Student: The target is a TPM domain-containing protein from Pseudomonadota.

Target sequence: MTTAVGAQALAKSRLRRWVSHVATTPMTVRRVFPPHVLAAIGGAIELAEAGHSGEIRFVVEGSLPWAFLRRNAPVRRRALALFSELRVWDTEHNNGVLIYVELADRGVEIVADRGIAKRVEPATWHRICQALKDQCKAGQFEAGAVGAVQEVGALLQCHFPLAPGETRVNELPDRPLAI

Starting binder: SEERRRVFEEFKREARELLRVARANGSMSFEQRKQVIALIFLYIRQLKEKGVGLTREEFLEVLEVIKEEGFEDVLKEVLEEQPEVREIYERLMN

This is the structural model for those sequences.
């Protein structure tokens, strides 16, 4: 195995990634996640949250910020940063969940706070991510996103159900964020 | 070598594609176009760090691609504003 071949393979992947990111425009995001799709996702979040005390945030982003691209950061690094920036950790029972879709890399990440993460097998998050990726690949962005929200909602309802007569306190915005 | 030349030719093709996509993206600001030029130079530095440094002749070919794709004015501003990019440029030209 030669060093030149290894160096080229790594470098070529980086350039192709940059081309994809530069090619992705704000219009790409709006075409794939138009206002009515974002509204449908928001509605699915509201419905899912009716049965549990957890919080779900959905974020779609066209391309990574410059700081992440220049460092060749993985999509999950961006998802972790957004989890922090959007204060998804700021829930009483540590049961906030971020669903992040990044269009240029075709990435899907779920970042679950420790309260729900310790109750759910990692393979379950992977399965939900993969299903959303497959739906996006098939052009079914709304159905994929709503389905992922519903699956995460079911997990939260299973582990953090509202008690009879308990009033839900909405700790995070339900409206999806498109960047 | 033949393998080394193939690596460079692929880099040049990919750099041209990156510049063409950037030119075609009407929503990119001049500042973002400077970022694209900076990425190309950071990539050149990374190749050198991995043992695949460009010759002066190869670098001149890259500069010609930048000029052909309409980024010469962008490059000039990057070289004036970004010492890291200017250092790469000067090392390859000297």
């Amino acid at each position: 195995m030669t060093t030149a071949v290894g160096a080229q393979a790594l470098a070529k992947s980086r350039l192709r990634r940059w081309v994809s990111h530069v090619a992705t425009t704000p219009m790409t995001v709006r075409r794939v996640f138009p206002p009515h799709v974002l509204a449908a996702i928001g509605g699915a979040i509201e419905l899912a949250e009716a049965g549990h005390s957890g919080e779900i945030r959905f974020v779609v982003e066209g391309s990574l910020p410059w700081a992440f691209l220049r460092r060749n950061a993985p999509v999950r690094r961006r998802a972790l940063a957004l989890f922090s920036e959007l204060r998804v950790w700021d829930t009483e029972h540590n049961n906030g969940v971020l669903i992040y879709v990044e269009l240029a890399d075709r990435g899907v990440e779920i970042v679950a706070d420790r309260g729900i993460a310790k109750r759910v097998e990692p393979a379950t998050w992977h399965r939900i991510c993969q299903a959303l990726k497959d739906q996006c690949k098939a052009g079914q962005f709304e159905a994929g996103a709503v389905g992922a929200v519903q699956e995460v909602g079911a997990l939260l309802q299973c582990h953090f159900p509202l008690a009879p007569g308990e009033t839900r306190v909405n700790e995070l915005p339900d409206r999806p964020l498109a960047i | 070598s033949e393998e080394r030349r193939r690596v460079f030719e692929e880099f040049k093709r990919e750099a041209r594609e990156l510049l063409r996509v950037a030119r075609a993206n009407g929503s990119m600001s001049f500042e973002q176009r400077k970022q694209v030029i900076a990425l190309i130079f950071l990539y050149i530095r990374q190749l050198k760090e991995k043992g695949v440094g460009l010759t002066r002749e190869e670098f001149l070919e890259v500069l010609e691609v930048i000029k052909e794709e309409g980024f010469e004015d962008v490059l000039k501003e990057v070289l004036e504003e970004q010492p890291e990019v200017r250092e790469i440029y000067e090392r390859l030209m000297n």

Tutor: All structures and outcomes here are model predictions, not experimental results.

Student: What happens with binder Glu17 to Phe and Asn25 to Met?

Tutor: Predicted binding is greatly reduced, so the starting design remains our reference. Glu17 rests against target Val19, and loop residue Asn25 hydrogen-bonds to the backbone of target Val22. Methionine cannot donate that bond, but the mutant has no reliable placement, leaving the cause uncertain.

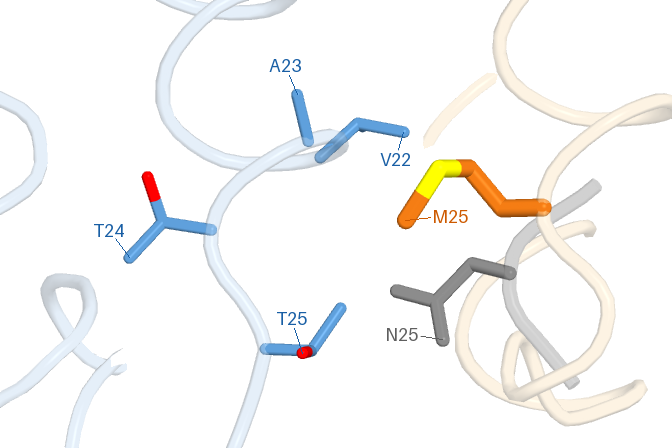
Asn25 to Met near target Val22 and Thr25, with the old side chain gray, the new orange and target residues blue. Here and below, any dashes link polar atoms that lie close in one sampled model; the text goes by what most predictions agree on, which may be fewer bonds.

Student: And Glu10 to Lys with Lys50 to Asn?

Tutor: Predicted binding is essentially unchanged, and the reference stays. Position 10 loses its salt bridge to target Lys12 but still touches it, while Asn50 meets target Ala7. A new bridge between binder Glu17 and target Arg16 may compensate.

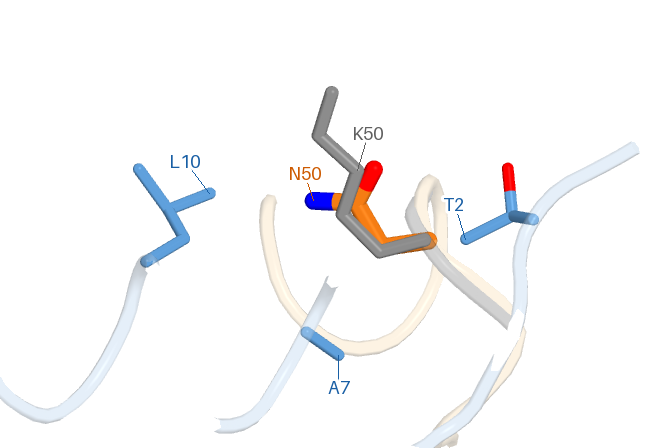
Lys50 to Asn beside target Ala7 and Leu10.

Student: What about Glu10 to Phe alone?

Tutor: This improves predicted binding and becomes the reference. In helix 1, the salt bridge gives way to a ring lying against target Lys12 and Leu15. Covering their nonpolar carbons may be worth more here than an exposed charge pair.

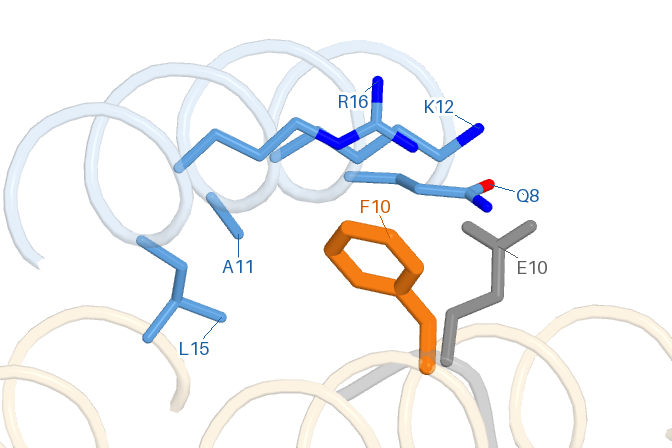
Glu10 to Phe near target Lys12 and Leu15.

Student: Phe11 to Ile and Gln46 to Met?

Tutor: Together they reduce predicted binding. Ile11 makes fuller contact with target Leu15, but position 46 in helix 2 trades a hydrogen bond to target Arg14 for contact with target Ala11. Losing that polar partner may be the cost.

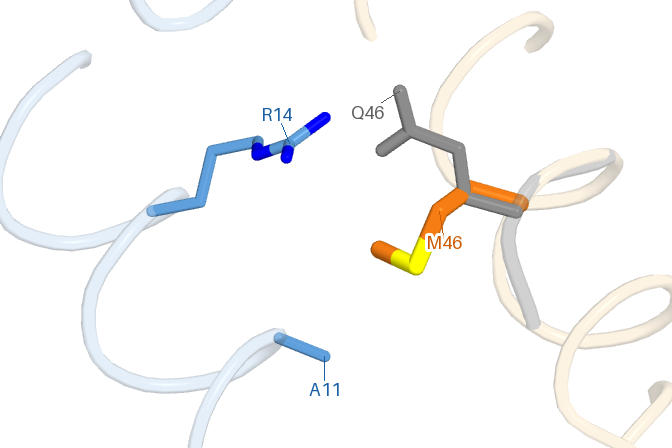
Gln46 to Met with target Ala11 and Arg14.

Student: How do Arg13 to Glu, Glu14 to Asp and Phe30 to Tyr fare?

Tutor: Predicted binding is reduced. Binder positions 13 and 30 make no lasting target contact before or after. Asp14 keeps target Leu15 and adds a salt bridge to Arg16, while binder Phe10 leaves target Lys12. These contacts offer no clear explanation.

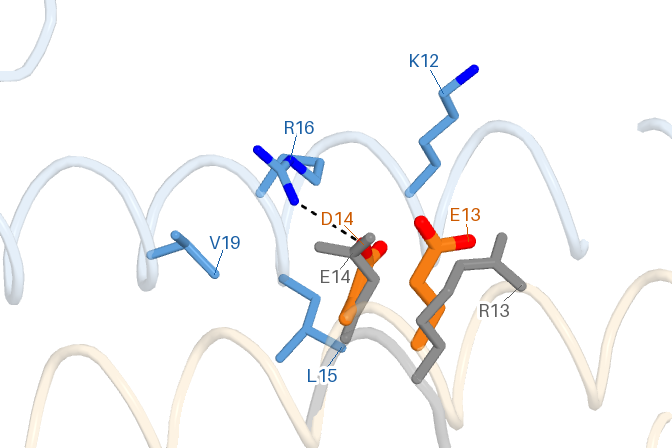
Glu14 to Asp and Arg13 to Glu near target Leu15 and Arg16.

Student: What of Leu39 to Phe with Tyr43 to Glu?

Tutor: Predicted binding is improved, and both helix 2 substitutions join the reference. Leu39 touched target Trp18, Trp66 and Arg70; Phe39 lies against target Arg14, Leu15 and Trp18. Glu43 gives up tyrosine's contacts with target Ala11, Leu15 and Trp18 and forms a salt bridge with Arg14. Plausibly, the new ring takes over the nonpolar patch while the carboxylate pairs with the neighboring charge.

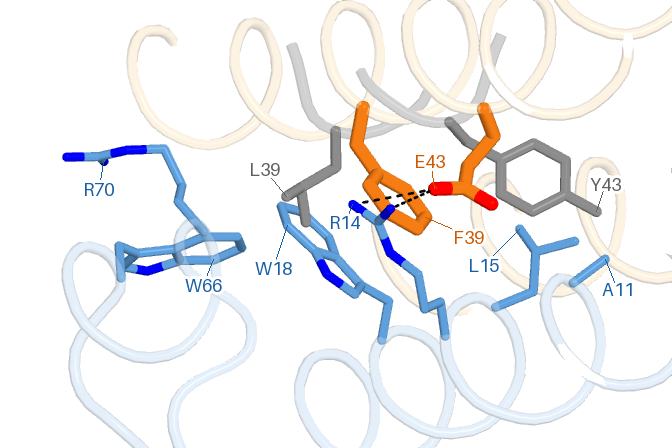
Leu39 to Phe and Tyr43 to Glu beside target Arg14, Leu15 and Trp18.

Student: Leu18 to Val and Gln32 to Leu?

Tutor: That mutant shows sharply reduced predicted binding. Binder Leu18, in helix 1, spans target Trp18, Val19 and Val22, whereas the shorter valine reaches only Val19. Leu32 also loses glutamine's contact with target Trp66, so either gap could matter.

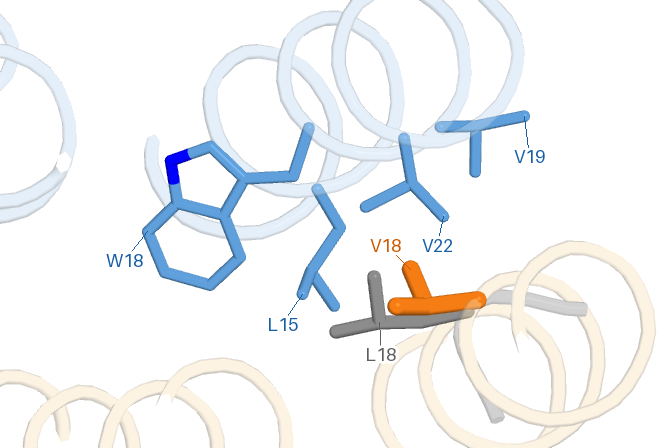
Leu18 to Val with target Trp18, Val19 and Val22.

Student: Suppose we take Glu14 to Asp and Gln35 to Gly.

Tutor: Predicted binding stays about the same, and neither is kept. Asp14 preserves the salt bridge that Glu14 now makes with target Arg16. Gly35 loses contact with target Trp66 and a hydrogen bond to target Arg70, so these may be dispensable, or offset by binder Glu17 pairing with Arg16.

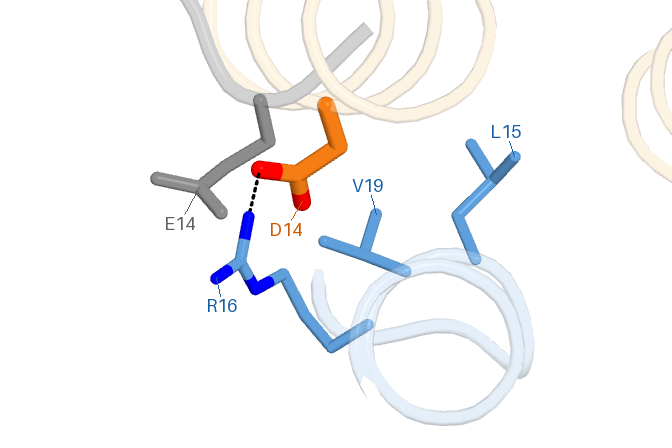
Glu14 to Asp near target Leu15, Arg16 and Val19.

Student: And Gln32 to Lys with Phe39 to Leu?

Tutor: There is a large reduction in predicted binding. Lys32 loses hold of target Trp66. Leu39 touches target Trp18 and Trp66 but abandons Arg14 and Leu15. Both losses could contribute.

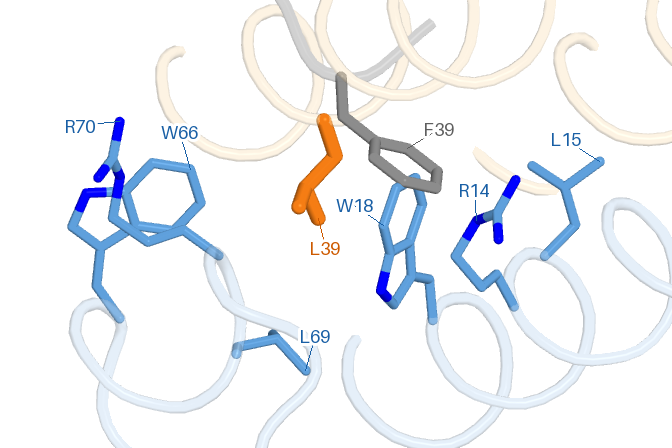
Phe39 to Leu among target Arg14, Leu15, Trp18 and Trp66.

Student: What comes of Leu18 to Met and Gln35 to Leu?

Tutor: Predicted binding is strongly reduced, with no dependable docked arrangement to inspect. Since glycine was tolerated at position 35, suspicion falls on flexible methionine replacing leucine against target Trp18, Val19 and Val22, though Leu35 could bring its own trouble.

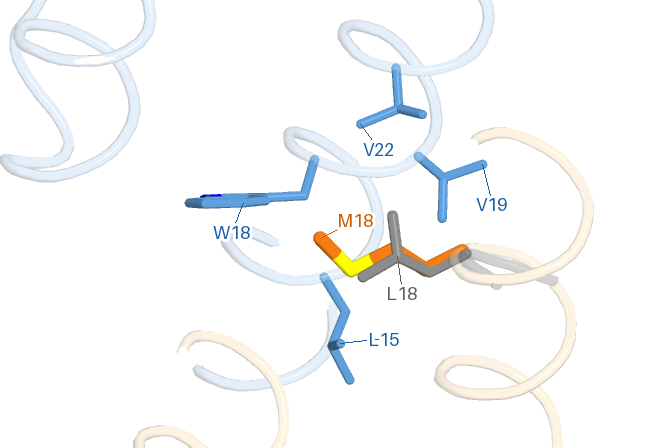
Leu18 to Met, overlaid on the reference pose, near target Trp18, Val19 and Val22.

Student: Phe10 to Gly by itself?

Tutor: It leaves predicted binding roughly unchanged, and Phe10 stays. Glycine loses the contact with target Lys12, so the ring seems unnecessary in this reference. Perhaps its earlier benefit came partly from removing glutamate, although the mutant containing Lys10 showed no gain.

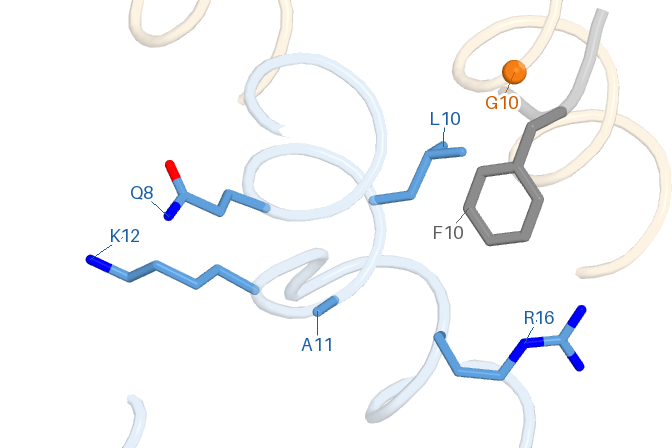
Phe10 to Gly beside target Gln8 and Lys12.

Student: How about Glu3 to Leu, Phe39 to Tyr and Gln46 to Arg?

Tutor: The combination reduces predicted binding. Position 3 moves from target Ala4 to Thr3, and Tyr39 keeps phenylalanine's partners. Gln46 touched target Leu10, but Arg46 sits beside target Arg14. Repulsion is one possible cause; placing tyrosine's hydroxyl near nonpolar surface is another.

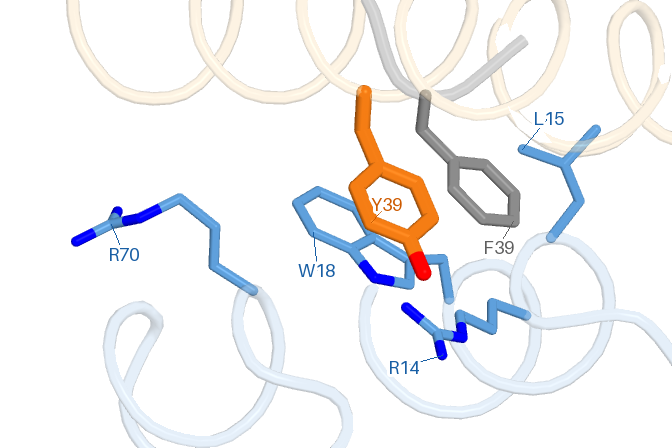
Phe39 to Tyr with target Arg14, Leu15 and Trp18.

Student: Asn25 to Asp, Glu43 to Asn and Leu47 to Glu?

Tutor: Predicted binding is greatly reduced, and the mutant cannot be placed with confidence. Aspartate lacks the amide that could donate a hydrogen bond to target Val22, and neutral Asn43 cannot form the salt bridge to target Arg14. Either might hurt, as might adding charge where Leu47 grazed target Ala7.

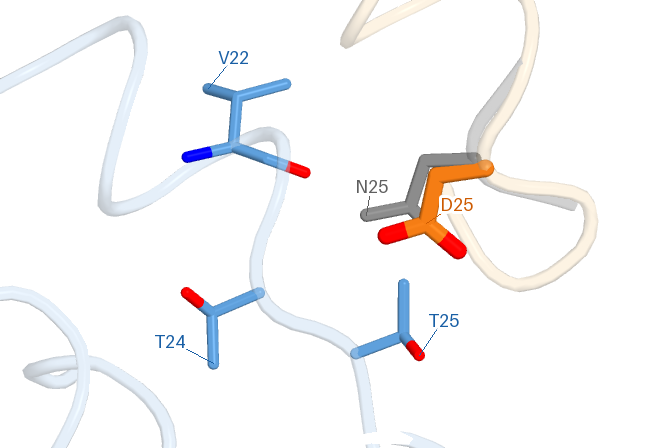
Asn25 to Asp, overlaid on the reference pose, near target Val22 and Thr25.

Student: What follows from Glu14 to Asp, Gln35 to Phe and Val36 to Met?

Tutor: Reduced predicted binding. Asp14 retains the bridge to target Arg16, and both larger helix 2 residues contact target Trp18 and Trp66, but position 35 loses its hydrogen bond to target Arg70. Glycine lost that too without evident cost, so excess bulk seems a likelier reason.

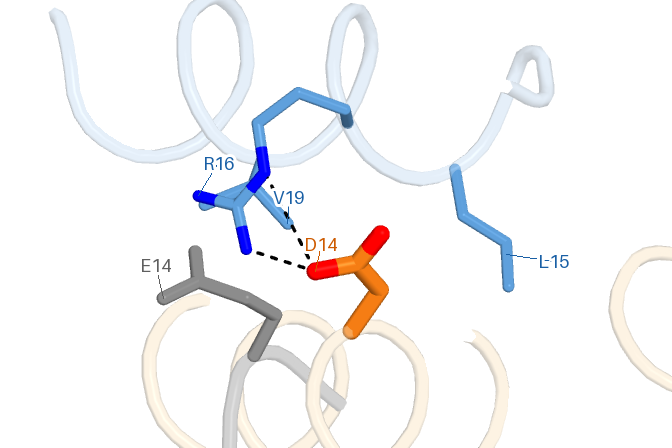
Glu14 to Asp beside target Leu15 and Arg16.

Student: And Phe39 to Leu on its own?

Tutor: Predicted binding is reduced. Leucine still reaches target Arg14, Leu15 and Trp18, suggesting that the broader aromatic ring fills this site better. The steeper drop when Lys32 accompanied it implies that position 32 matters too.

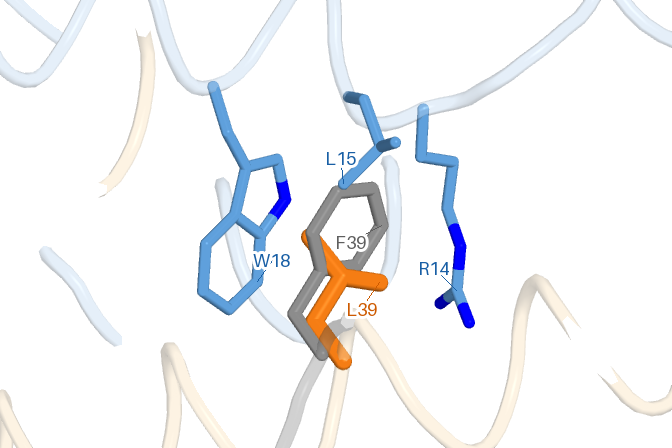
Phe39 to Leu near target Arg14, Leu15 and Trp18.

Student: What about Leu47 to Phe, Lys50 to Ala and Leu60 to Lys?

Tutor: Predicted binding is improved, making this mutant the reference. Where Leu47 skimmed target Ala7, Phe47 rests on target Ser13. Ala50 gives up lysine's contact with Ala7, and position 60, in helix 3, still has no consistent partner. The binder shifts, bringing its Glu3 onto target Thr3 and its Val7 onto target Gly6 and Leu10. That new seating may explain the gain, but no single substitution can be credited.

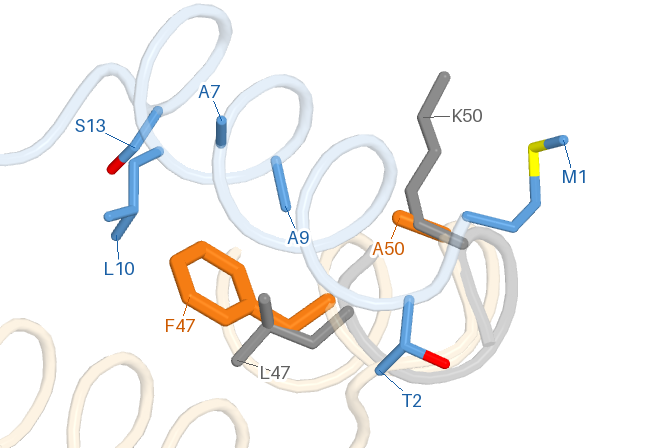
Lys50 to Ala and Leu47 to Phe near target Ala7, Ala9 and Ser13.

Student: Glu3 to Gln?

Tutor: Predicted binding is about unchanged, so Glu3 stays. Glutamine loses the hydrogen bonds to the backbone of target Thr3 and Gly6, while the binder's loop gains contacts with target Thr25 and Pro26, possibly balancing the loss.

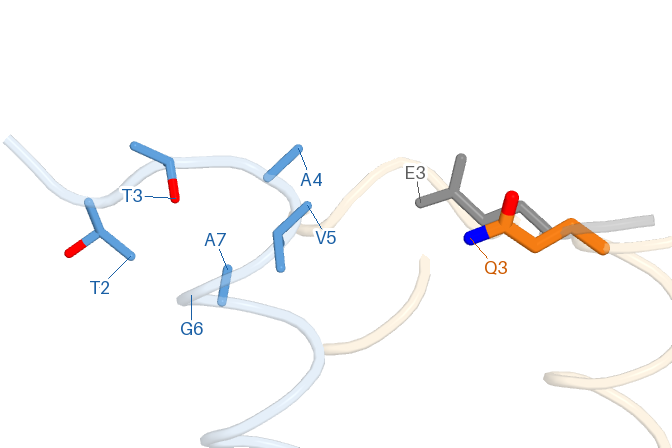
Glu3 to Gln with target Thr2, Thr3 and Gly6.

Student: Which design is best overall?

Tutor: The one carrying Glu10 to Phe, Leu39 to Phe, Tyr43 to Glu, Leu47 to Phe, Lys50 to Ala and Leu60 to Lys. Its predicted binding is greatly improved over the start, and its interface is confidently modelled.

Final binder: SEERRRVFEFFKREARELLRVARANGSMSFEQRKQVIAFIFLEIRQFKEAGVGLTREEFKEVLEVIKEEGFEDVLKEVLEEQPEVREIYERLMN

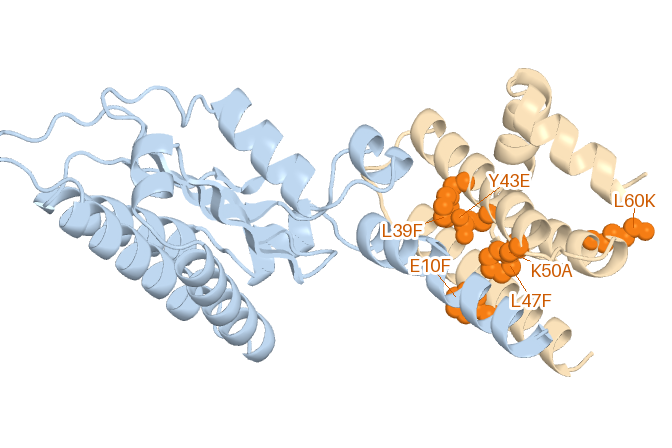
The whole final complex, with the target pale blue, the binder pale orange and side chains differing from the start as orange spheres.

Student: So what does this target want from a binder?

Tutor: The predictions favor a nonpolar core against target Leu15, Trp18, Val19 and Val22, with leucine at binder position 18 and phenylalanine at 39. Of those two, only Phe39 is supported by a single substitution.

Around that core they favor polar partners: Glu43 for target Arg14, an acidic residue at 14 for target Arg16, Asn25 for the backbone of target Val22, and Gln32 beside target Trp66. Phe47, Ala50 and Lys60 are favored as a set. These preferences are inferred from combined substitutions, while binder positions 3 and 10 appear tolerant.

The predictions argue against replacing Leu18, shrinking Phe39, adding bulk at binder positions 35 and 36, removing the amide at 25, or placing positive charge beside target Arg14.